# Design review: a nanobody against a DUF4440 domain-containing protein

A phenylalanine on one of the target's strands, flanked by a methionine and a nearby proline, marked the place where the starting nanobody's CDR2 and CDR3 loops met. The target was a DUF4440 domain-containing protein from an Acidobacteriota bacterium, and the binder was a 116-residue VHH. Every structure and outcome here was computed, and none was measured.

Target sequence: MASLSEHLLELEKKLLDPPLRRTPEMLAPMLADNFVEFGSSGRKYDKKQVLYQLSRQLPAQLTIEEFRVVELALDAALVTYRARAESADRKGEKYSLRSSIWIQHTGQWQMMFHPGTLVAENRPVKKSAFPFTNKPEGA

Starting binder: QVQLQESGGGLVQAGGSLRLSCAASGNISEGTLLGWYRQAPGKEREFVAGILLDITFLADSVKGRFTISRDNAKNTVYLQMNSLKPEDTAVYYCAAIDLIEVEAYWGQGTQVTVSS

A model of the two together, with the target as the first chain:
């Protein structure tokens, strides 16, 4: 049986998958009804608005690195990861730090919060004192 | 930069109540999970409660006994702890987890001791 971390990683990859983003009916079950995303200007977007925007955007190719899960409760988790973007100009790779909050309803994990960050090219990876589970996670 | 100051800890008998406060200095973005972690002797730090926007999260071990609330005007988060048990004995840390910048800020901790 897959761990919670493996399961949430699979779900995060689906949200980045271009064919699935073009079919919002396939993604809708992955978002909670009270889902919120923050835009770069501080605006808030609800589930309907985000699904609409996903169907209209050409997603960048991103690789997920340093994936971590902090369990907040049996039915709630905080996810963090480093997203690596493929550089077209050969000046190196671009990175962003991402986070999300996932909640479980009736056996299904759904994303409840996403800070839609417009992260600059490369942000230093900070070794903040993030609250992790009491078990080490792999790098 | 965010600085956090806890208050309200102390000694209480089992079944009693305490209210913890955490005052935050600086601007707390709306994408910040404000909350509480605790660490008992010999154990790792564990999540207790948090609030993001208007949504609250409670660890299963405290559901029904603890509530978390926020006063945005005072930039302060509160943890109301009722029906305290000896197992609740720990140092309680206020935390501000900035989900946009992926950073965490911690208070100094306040001791809660529940006598049997």
């Amino acid at each position: 049986m897959a761990s919670l971390s493996e399961h949430l990683l699979e779900l995060e990859k689906k949200l980045l998958d271009p064919p699935l983003r073009r079919t919002p009916e396939m993604l809708a079950p992955m978002l909670a009804d009270n889902f919120v995303e923050f835009g770069s200007s501080g605006r808030k977007y609800d589930k309907k608005q985000v699904l609409y925007q996903l169907s209209r955007q050409l997603p960048a190719q991103l690789t997920i690195e340093e994936f971590r899960v902090v369990e907040l409760a049996l039915d709630a988790a905080l996810v963090t990861y480093r997203a690596r973007a493929e550089s077209a100009d050969r000046k190196g790779e671009k990175y962003s730090l991402r986070s999300s909050i996932w909640i479980q309803h009736t056996g299904q994990w759904q994303m409840m919060f996403h800070p839609g960050t417009l992260v600059a090219e490369n942000r230093p990876v900070k070794k903040s004192a993030f609250p992790f589970t009491n078990k080490p996670e792999g790098a | 930069q965010v600085q956090l100051q806890e208050s309200g800890g102390g000694l209480v008998q089992a079944g009693g109540s305490l209210r913890l406060s955490c005052a935050a200095s600086g601007n707390i973005s709306e994408g910040t999970l404000l909350g509480w972690y605790r660490q008992a002797p010999g154990k790792e730090r564990e999540f207790v409660a948090g609030i993001l926007l208007d949504i609250t999260f409670l660890a299963d071990s405290v559901k029904g006994r603890f509530t978390i609330s926020r006063d945005n005007a005072k930039n302060t988060v509160y943890l109301q702890m009722n029906s305290l048990k000896p197992e609740d004995t720990a140092v309680y840390y206020c935390a501000a987890i900035d989900l946009i910048e992926v950073e965490a800020y911690w208070g100094q901790g306040t001791q809660v001791t529940v006598s049997s």

That phenylalanine, target Phe113, belonged to a largely hydrophobic strand surface with Phe38, Leu72, Leu78, Ile101 and Met112. A target loop added Phe130 and Pro131 to the site. Each round made replacements in the incumbent, the best design so far, and was judged against it.

## The strand surface under CDR3 and CDR2

Round 1 changed binder leucine 99 to proline. This CDR3 leucine had rested against target Leu78, Ser99, Ile101 and Phe113, with a backbone hydrogen bond to Ser99. Predicted binding dropped sharply, and the variant could not be placed reliably. Proline has less reach, restricts the backbone and lacks an amide hydrogen, any of which could have disrupted that arrangement.

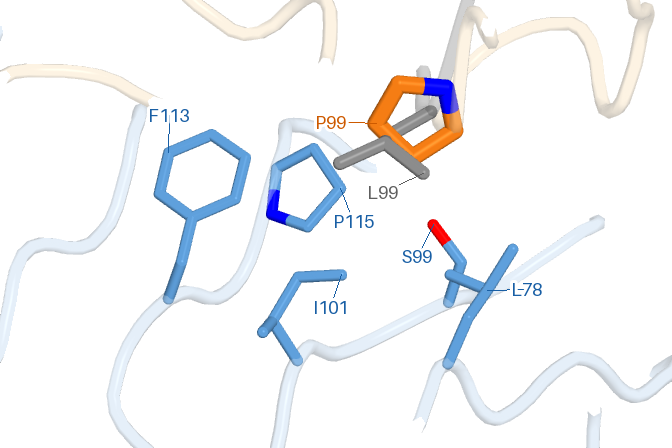
Binder leucine 99 to proline, with the old side chain in gray, the new one in orange, and target Leu78, Ser99, Ile101 and Phe113 in blue. In every panel, a dashed line is a polar contact in that particular model; the text goes by what most predictions agree on, which may be fewer bonds.

Round 2 combined binder leucine 58 to tryptophan with isoleucine 100 to proline. Leu58 had only grazed target Ala73, while Ile100 had lain on target Pro115 and Thr117. Predicted affinity worsened greatly, leaving no trustworthy complex. Proline may have distorted CDR3, but the bulky tryptophan could not be ruled out.

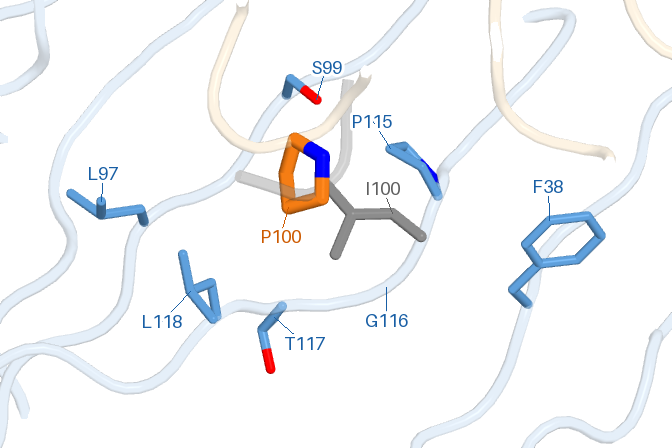
Binder isoleucine 100 to proline, near target Phe38, Pro115 and Thr117.

Round 3 changed binder leucine 58 to tyrosine, at the same marginal CDR2 contact with target Ala73. Computed binding was essentially unaltered, and the starting design remained the incumbent. The tyrosine only brushed target Leu72 and Ala73, suggesting that little of the added ring was buried.

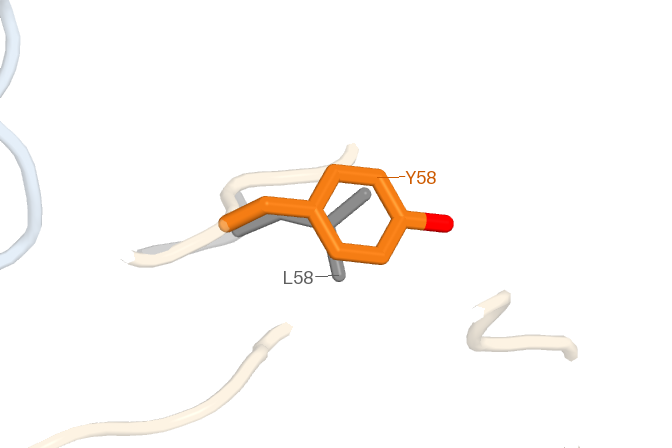
Binder leucine 58 to tyrosine, with no target residue close enough to draw.

Round 4 changed binder leucine 99 to isoleucine, amid target Leu78, Ser99, Ile101 and Phe113. The outcome was a large predicted loss of binding, with no dependable placement. Isoleucine matches leucine in size and hydrophobic character but branches closer to the backbone, so this position appeared to be sensitive to shape.

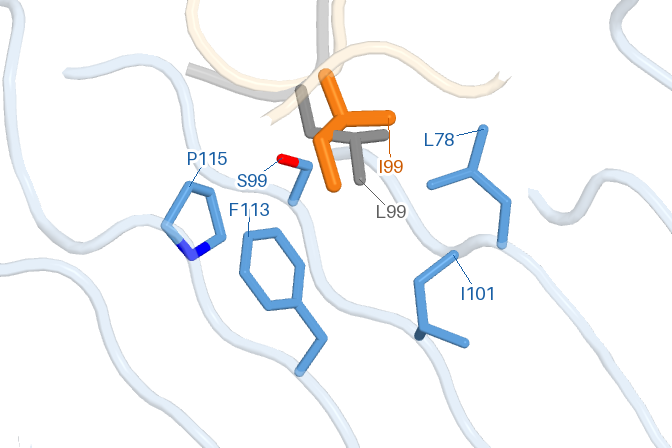
Binder leucine 99 to isoleucine, among target Leu78, Ser99, Ile101 and Phe113.

Round 5 changed binder leucine 33 to valine in CDR1, where the leucine had just reached target Leu72. Modelled binding stayed level, and the replacement was not kept. Valine made no persistent target contact, so the original light touch had probably contributed little.

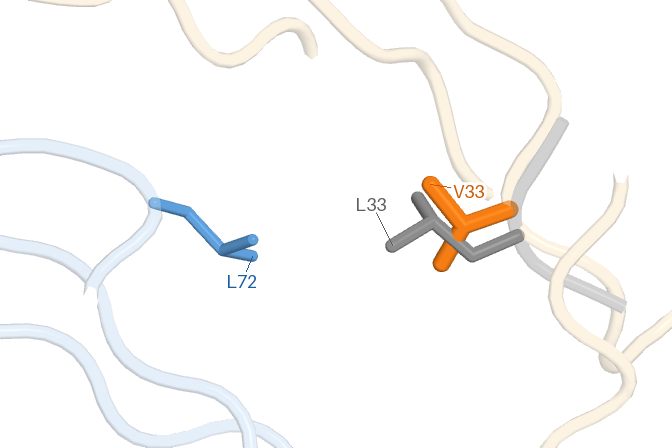
Binder leucine 33 to valine, beside target Leu72.

Round 6 paired binder leucine 33 to valine with phenylalanine 57 to alanine. Leu33 had skimmed target Leu72, and the CDR2 phenylalanine had covered target Ala76, Ile101 and Met112. Predicted affinity worsened severely, and no convincing complex emerged. Because the valine alone had been neutral, losing the ring was the likely cause: alanine's methyl group could hardly cover the same hydrophobic patch.

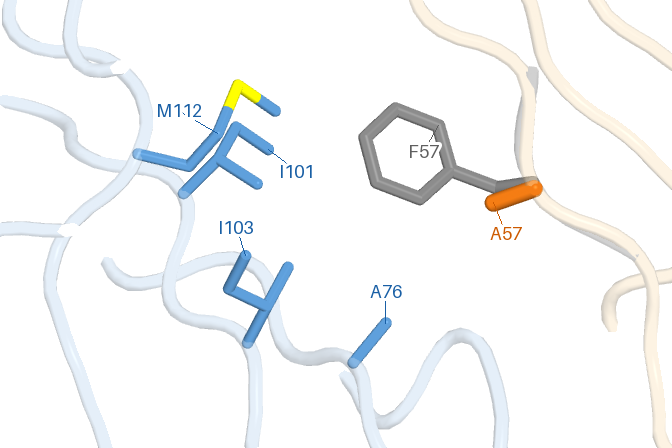
Binder phenylalanine 57 to alanine, laid onto the incumbent's pose, with target Ala76, Ile101 and Met112.

## Around target Phe38 and the Phe130 loop

Round 7 changed binder isoleucine 100 to tryptophan and glutamate 103 to aspartate. The isoleucine had contacted target Pro115 and Thr117, and the glutamate had lightly touched target Lys126 and Phe130. Computed binding was about the same, so neither was retained. Trp100 lay against target Phe38, Ser40 and Pro115, while Asp103 formed a salt bridge with Lys126. These new contacts brought no evident net benefit.

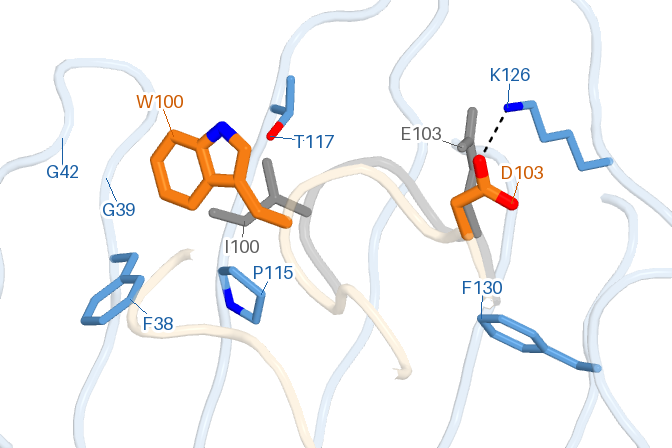
Binder isoleucine 100 to tryptophan and glutamate 103 to aspartate, with target Phe38, Pro115, Lys126 and Phe130.

Round 8 changed binder leucine 33 to alanine and leucine 53 to tyrosine. The former had grazed target Leu72, and the latter had leaned on target Phe38 and Phe113. The outcome was a predicted loss of binding. Tyr53 kept both aromatic partners, Ala33 had no stable contact, and binder Ile100 lost its packing on target Pro115. Either a gap left by alanine or the bulk of tyrosine might have unsettled the neighboring loops.

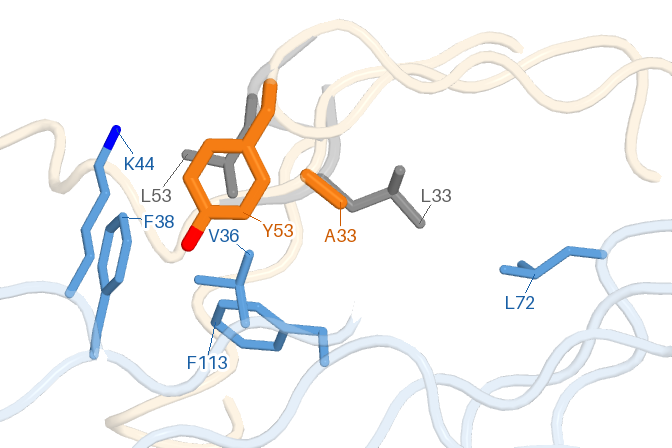
Binder leucine 53 to tyrosine and leucine 33 to alanine, with target Phe38, Leu72 and Phe113.

Round 9 changed binder isoleucine 55 to arginine and isoleucine 97 to leucine. These had touched target Met112 from CDR2 and target Phe130 from CDR3, respectively. Predicted binding rose, and both replacements entered the new incumbent.

Arg55 still lay against Met112, plausibly through its hydrocarbon stem, while Leu97 reached Pro131 as well as Phe130. Binder Leu52 gained contact with target Ile101, and binder Ile100 lost target Thr117. A closer fit to the target loop was one possible explanation, but neither replacement was tested alone.

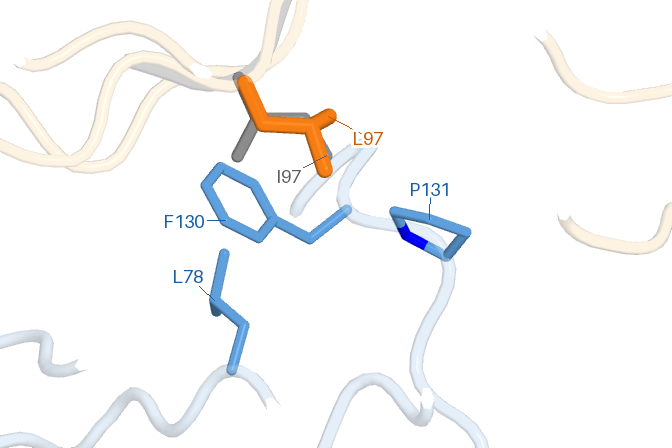
Binder isoleucine 97 to leucine, with target Leu78, Phe130 and Pro131.

## Between the strands and the target loops

Round 10 changed binder leucine 99 to phenylalanine. In the new incumbent, the leucine sat against target Leu78, Ile101 and Phe113. Predicted affinity worsened. The ring preserved those contacts and the backbone hydrogen bond to target Ser99, and also reached target Phe130. The contacts therefore did not explain the loss, although a large, rigid ring may have fitted less comfortably.

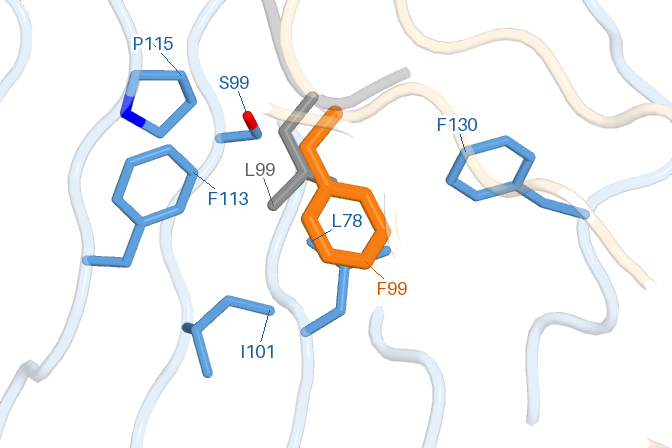
Binder leucine 99 to phenylalanine, among target Leu78, Ile101, Phe113 and Phe130.

Round 11 combined binder phenylalanine 57 to arginine with leucine 99 to methionine. Phe57 had covered target Ala76, Ile101 and Met112, next to Leu99 on target Leu78, Ile101 and Phe113. Computed binding was far weaker, with no reliable arrangement of the pair. Placing a charge on hydrophobic surface was a plausible cause, but methionine's different shape could also have contributed.

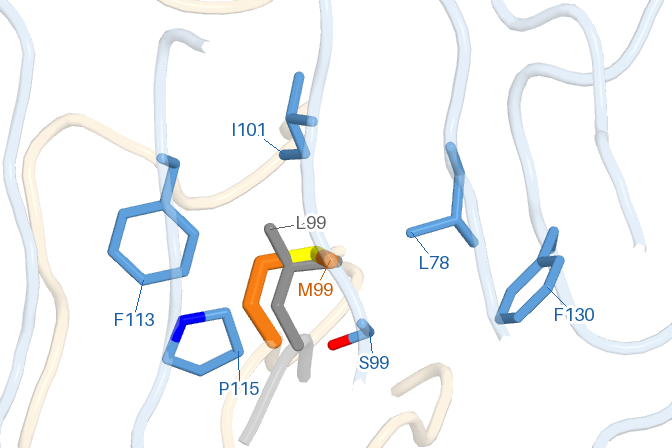
Binder leucine 99 to methionine, among target Leu78, Ser99, Ile101 and Phe113.

Round 12 changed binder leucine 33 to glutamate and aspartate 98 to leucine. Leu33 now rested on target Leu72, while Asp98 made glancing contact with target Phe130. The outcome was a large predicted loss of binding, and the binder's position became uncertain. Glutamate may have been costly to bury, or the aspartate may have supported CDR3's shape; the round could not separate the two.

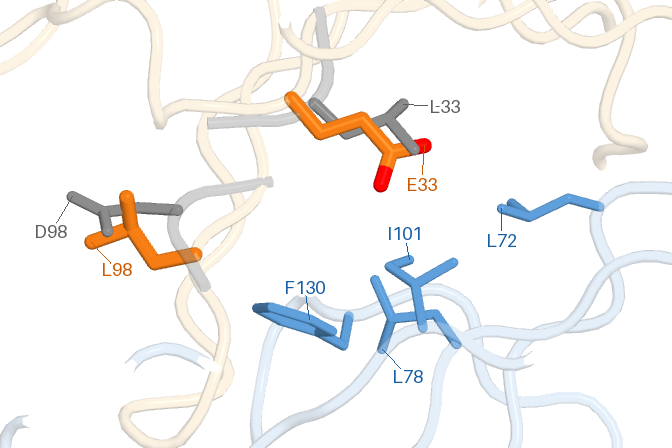
Binder leucine 33 to glutamate and aspartate 98 to leucine, laid onto the incumbent's pose, with target Leu72, Leu78, Ile101 and Phe130.

Round 13 changed binder isoleucine 100 to leucine, at a contact with target Phe38 and Pro115. Modelled binding stayed level, and the incumbent stood. The leucine met target Pro115 and Leu118, while binder Leu33 lost its packing on target Leu72. Position 100 seemed able to trade one hydrophobic neighbor for another.

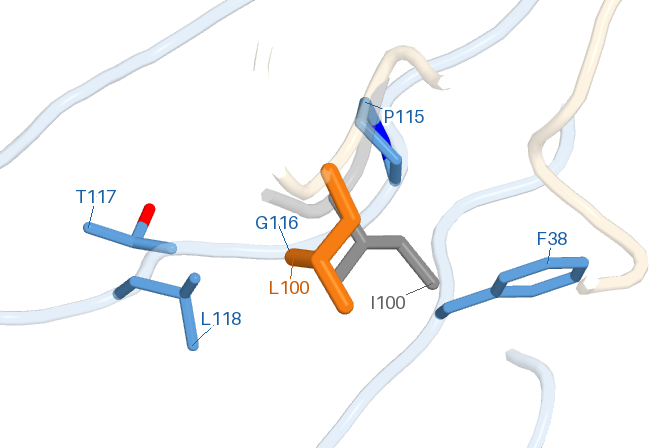
Binder isoleucine 100 to leucine, near target Phe38, Pro115 and Leu118.

Round 14 changed binder leucine 97 to lysine, where the leucine had nestled against target Phe130 and Pro131. Predicted affinity worsened greatly, and no credible complex was obtained. Those nonpolar partners probably could not compensate for stripping water from lysine's charged tip.

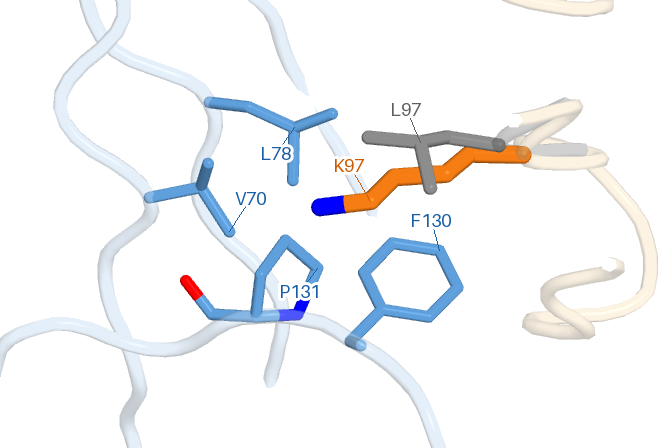
Binder leucine 97 to lysine, laid onto the incumbent's pose, with target Val70, Leu78, Phe130 and Pro131.

## The Phe113 patch and its surroundings

Round 15 changed binder leucine 52 to phenylalanine. This CDR2 leucine had contacted target Ile101 and Phe113. Computed binding was tighter, and the variant became the incumbent. The ring kept both partners and added target Met112, suggesting fuller coverage of the hydrophobic patch.

The binder also shifted, so the benefit may not have been purely local. Its Leu97 moved from target Phe130 to Phe132, its Ile100 gained target Phe113, and its Val102 gained target Arg98. Binder Tyr37 and Leu53 gave up their packing on target Pro131 and Phe113, respectively.

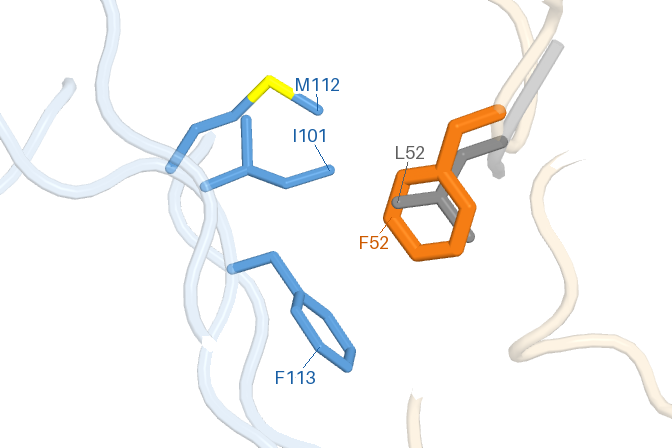
Binder leucine 52 to phenylalanine, with target Ile101, Met112 and Phe113.

Round 16 changed binder leucine 99 to histidine. The leucine had remained against target Leu78, Ile101 and Phe113, with its backbone bonded to target Ser99. The outcome was a steep loss of predicted binding, without a well-defined complex. A polar ring was probably a poor match in both shape and chemistry.

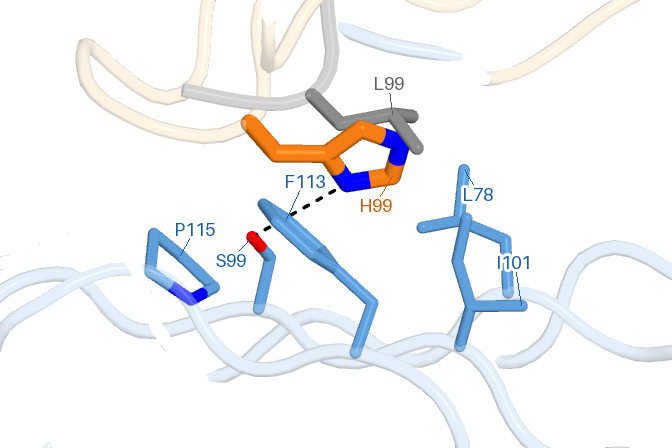
Binder leucine 99 to histidine, among target Leu78, Ser99, Ile101 and Phe113.

Round 17 changed binder glutamate 30 to aspartate and valine 102 to isoleucine. Glu30 had touched target Phe38 and formed a salt bridge with target Lys44, while Val102 had lain on target Leu97 and Arg98. Predicted binding stayed level, and neither replacement was adopted. Asp30 preserved the salt bridge, and Ile102 met target Leu97, Ser99 and Phe130. Elsewhere, packing moved from target Phe132 toward Phe130 and Pro131, apparently an even exchange.

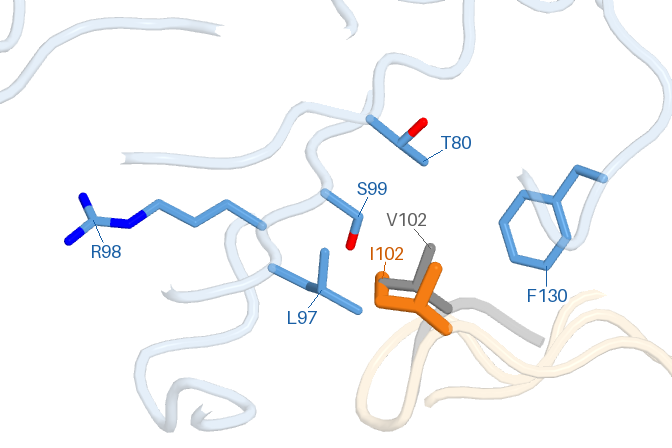
Binder valine 102 to isoleucine, with target Leu97, Arg98, Ser99 and Phe130.

Round 18 changed binder phenylalanine 52 to serine, where the ring had spanned target Ile101, Met112 and Phe113. Predicted affinity worsened drastically, and the variant had no dependable placement. A small polar side chain presumably left the patch uncovered, consistent with leucine having fallen between serine and phenylalanine.

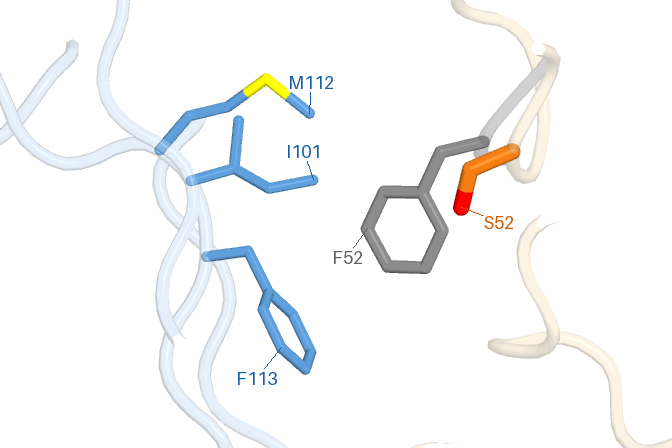
Binder phenylalanine 52 to serine, laid onto the incumbent's pose, with target Ile101, Met112 and Phe113.

## The whole interface

The best design overall came from round 15 and was predicted to bind far better than the start. It carried isoleucine 55 to arginine, isoleucine 97 to leucine and leucine 52 to phenylalanine.

Final binder: QVQLQESGGGLVQAGGSLRLSCAASGNISEGTLLGWYRQAPGKEREFVAGIFLDRTFLADSVKGRFTISRDNAKNTVYLQMNSLKPEDTAVYYCAALDLIEVEAYWGQGTQVTVSS

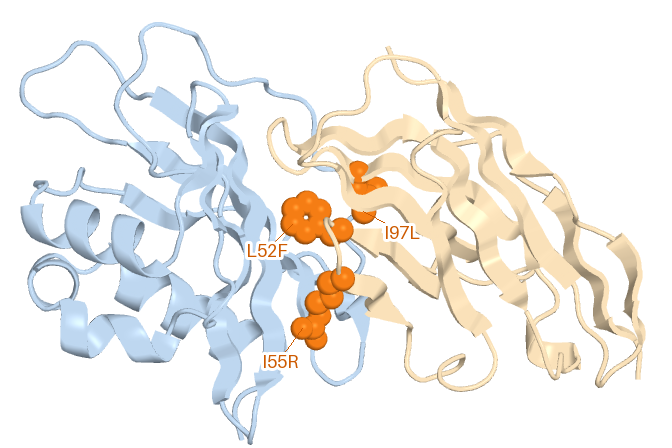
The final complex, with the target in pale blue, the binder in pale orange and the side chains that differ from the start as orange spheres.

The predictions favored closely fitted hydrophobic side chains over the target's strands. Binder position 99 preferred leucine, seated against target Leu78, Ile101 and Phe113 with a backbone hydrogen bond to Ser99. Even isoleucine was a poor substitute. In CDR2, phenylalanine was favored at position 52, over target Ile101, Met112 and Phe113, and apparently at 57, which ended on target Leu72, Ala76 and Met112.

At the target loop, the predictions favored a nonpolar residue at binder position 97. Leucine there finished against target Phe132, though it shared its credit with binder Arg55, which lay on target Ile103 and Met112. Binder Glu30 and Glu103 formed salt bridges with target Lys44 and Lys126, and paired replacements that included aspartate at either position made little difference. Binder position 100 accepted other bulky hydrophobic residues, 58 accepted tyrosine and 33 accepted valine, all without predicted gain.

The predictions argued against replacing binder Leu99, shrinking the rings at 52 or 57, or putting lysine at 97. With less certainty, because the replacements came in pairs, they also disfavored charge at 33 or 57 and proline at 100.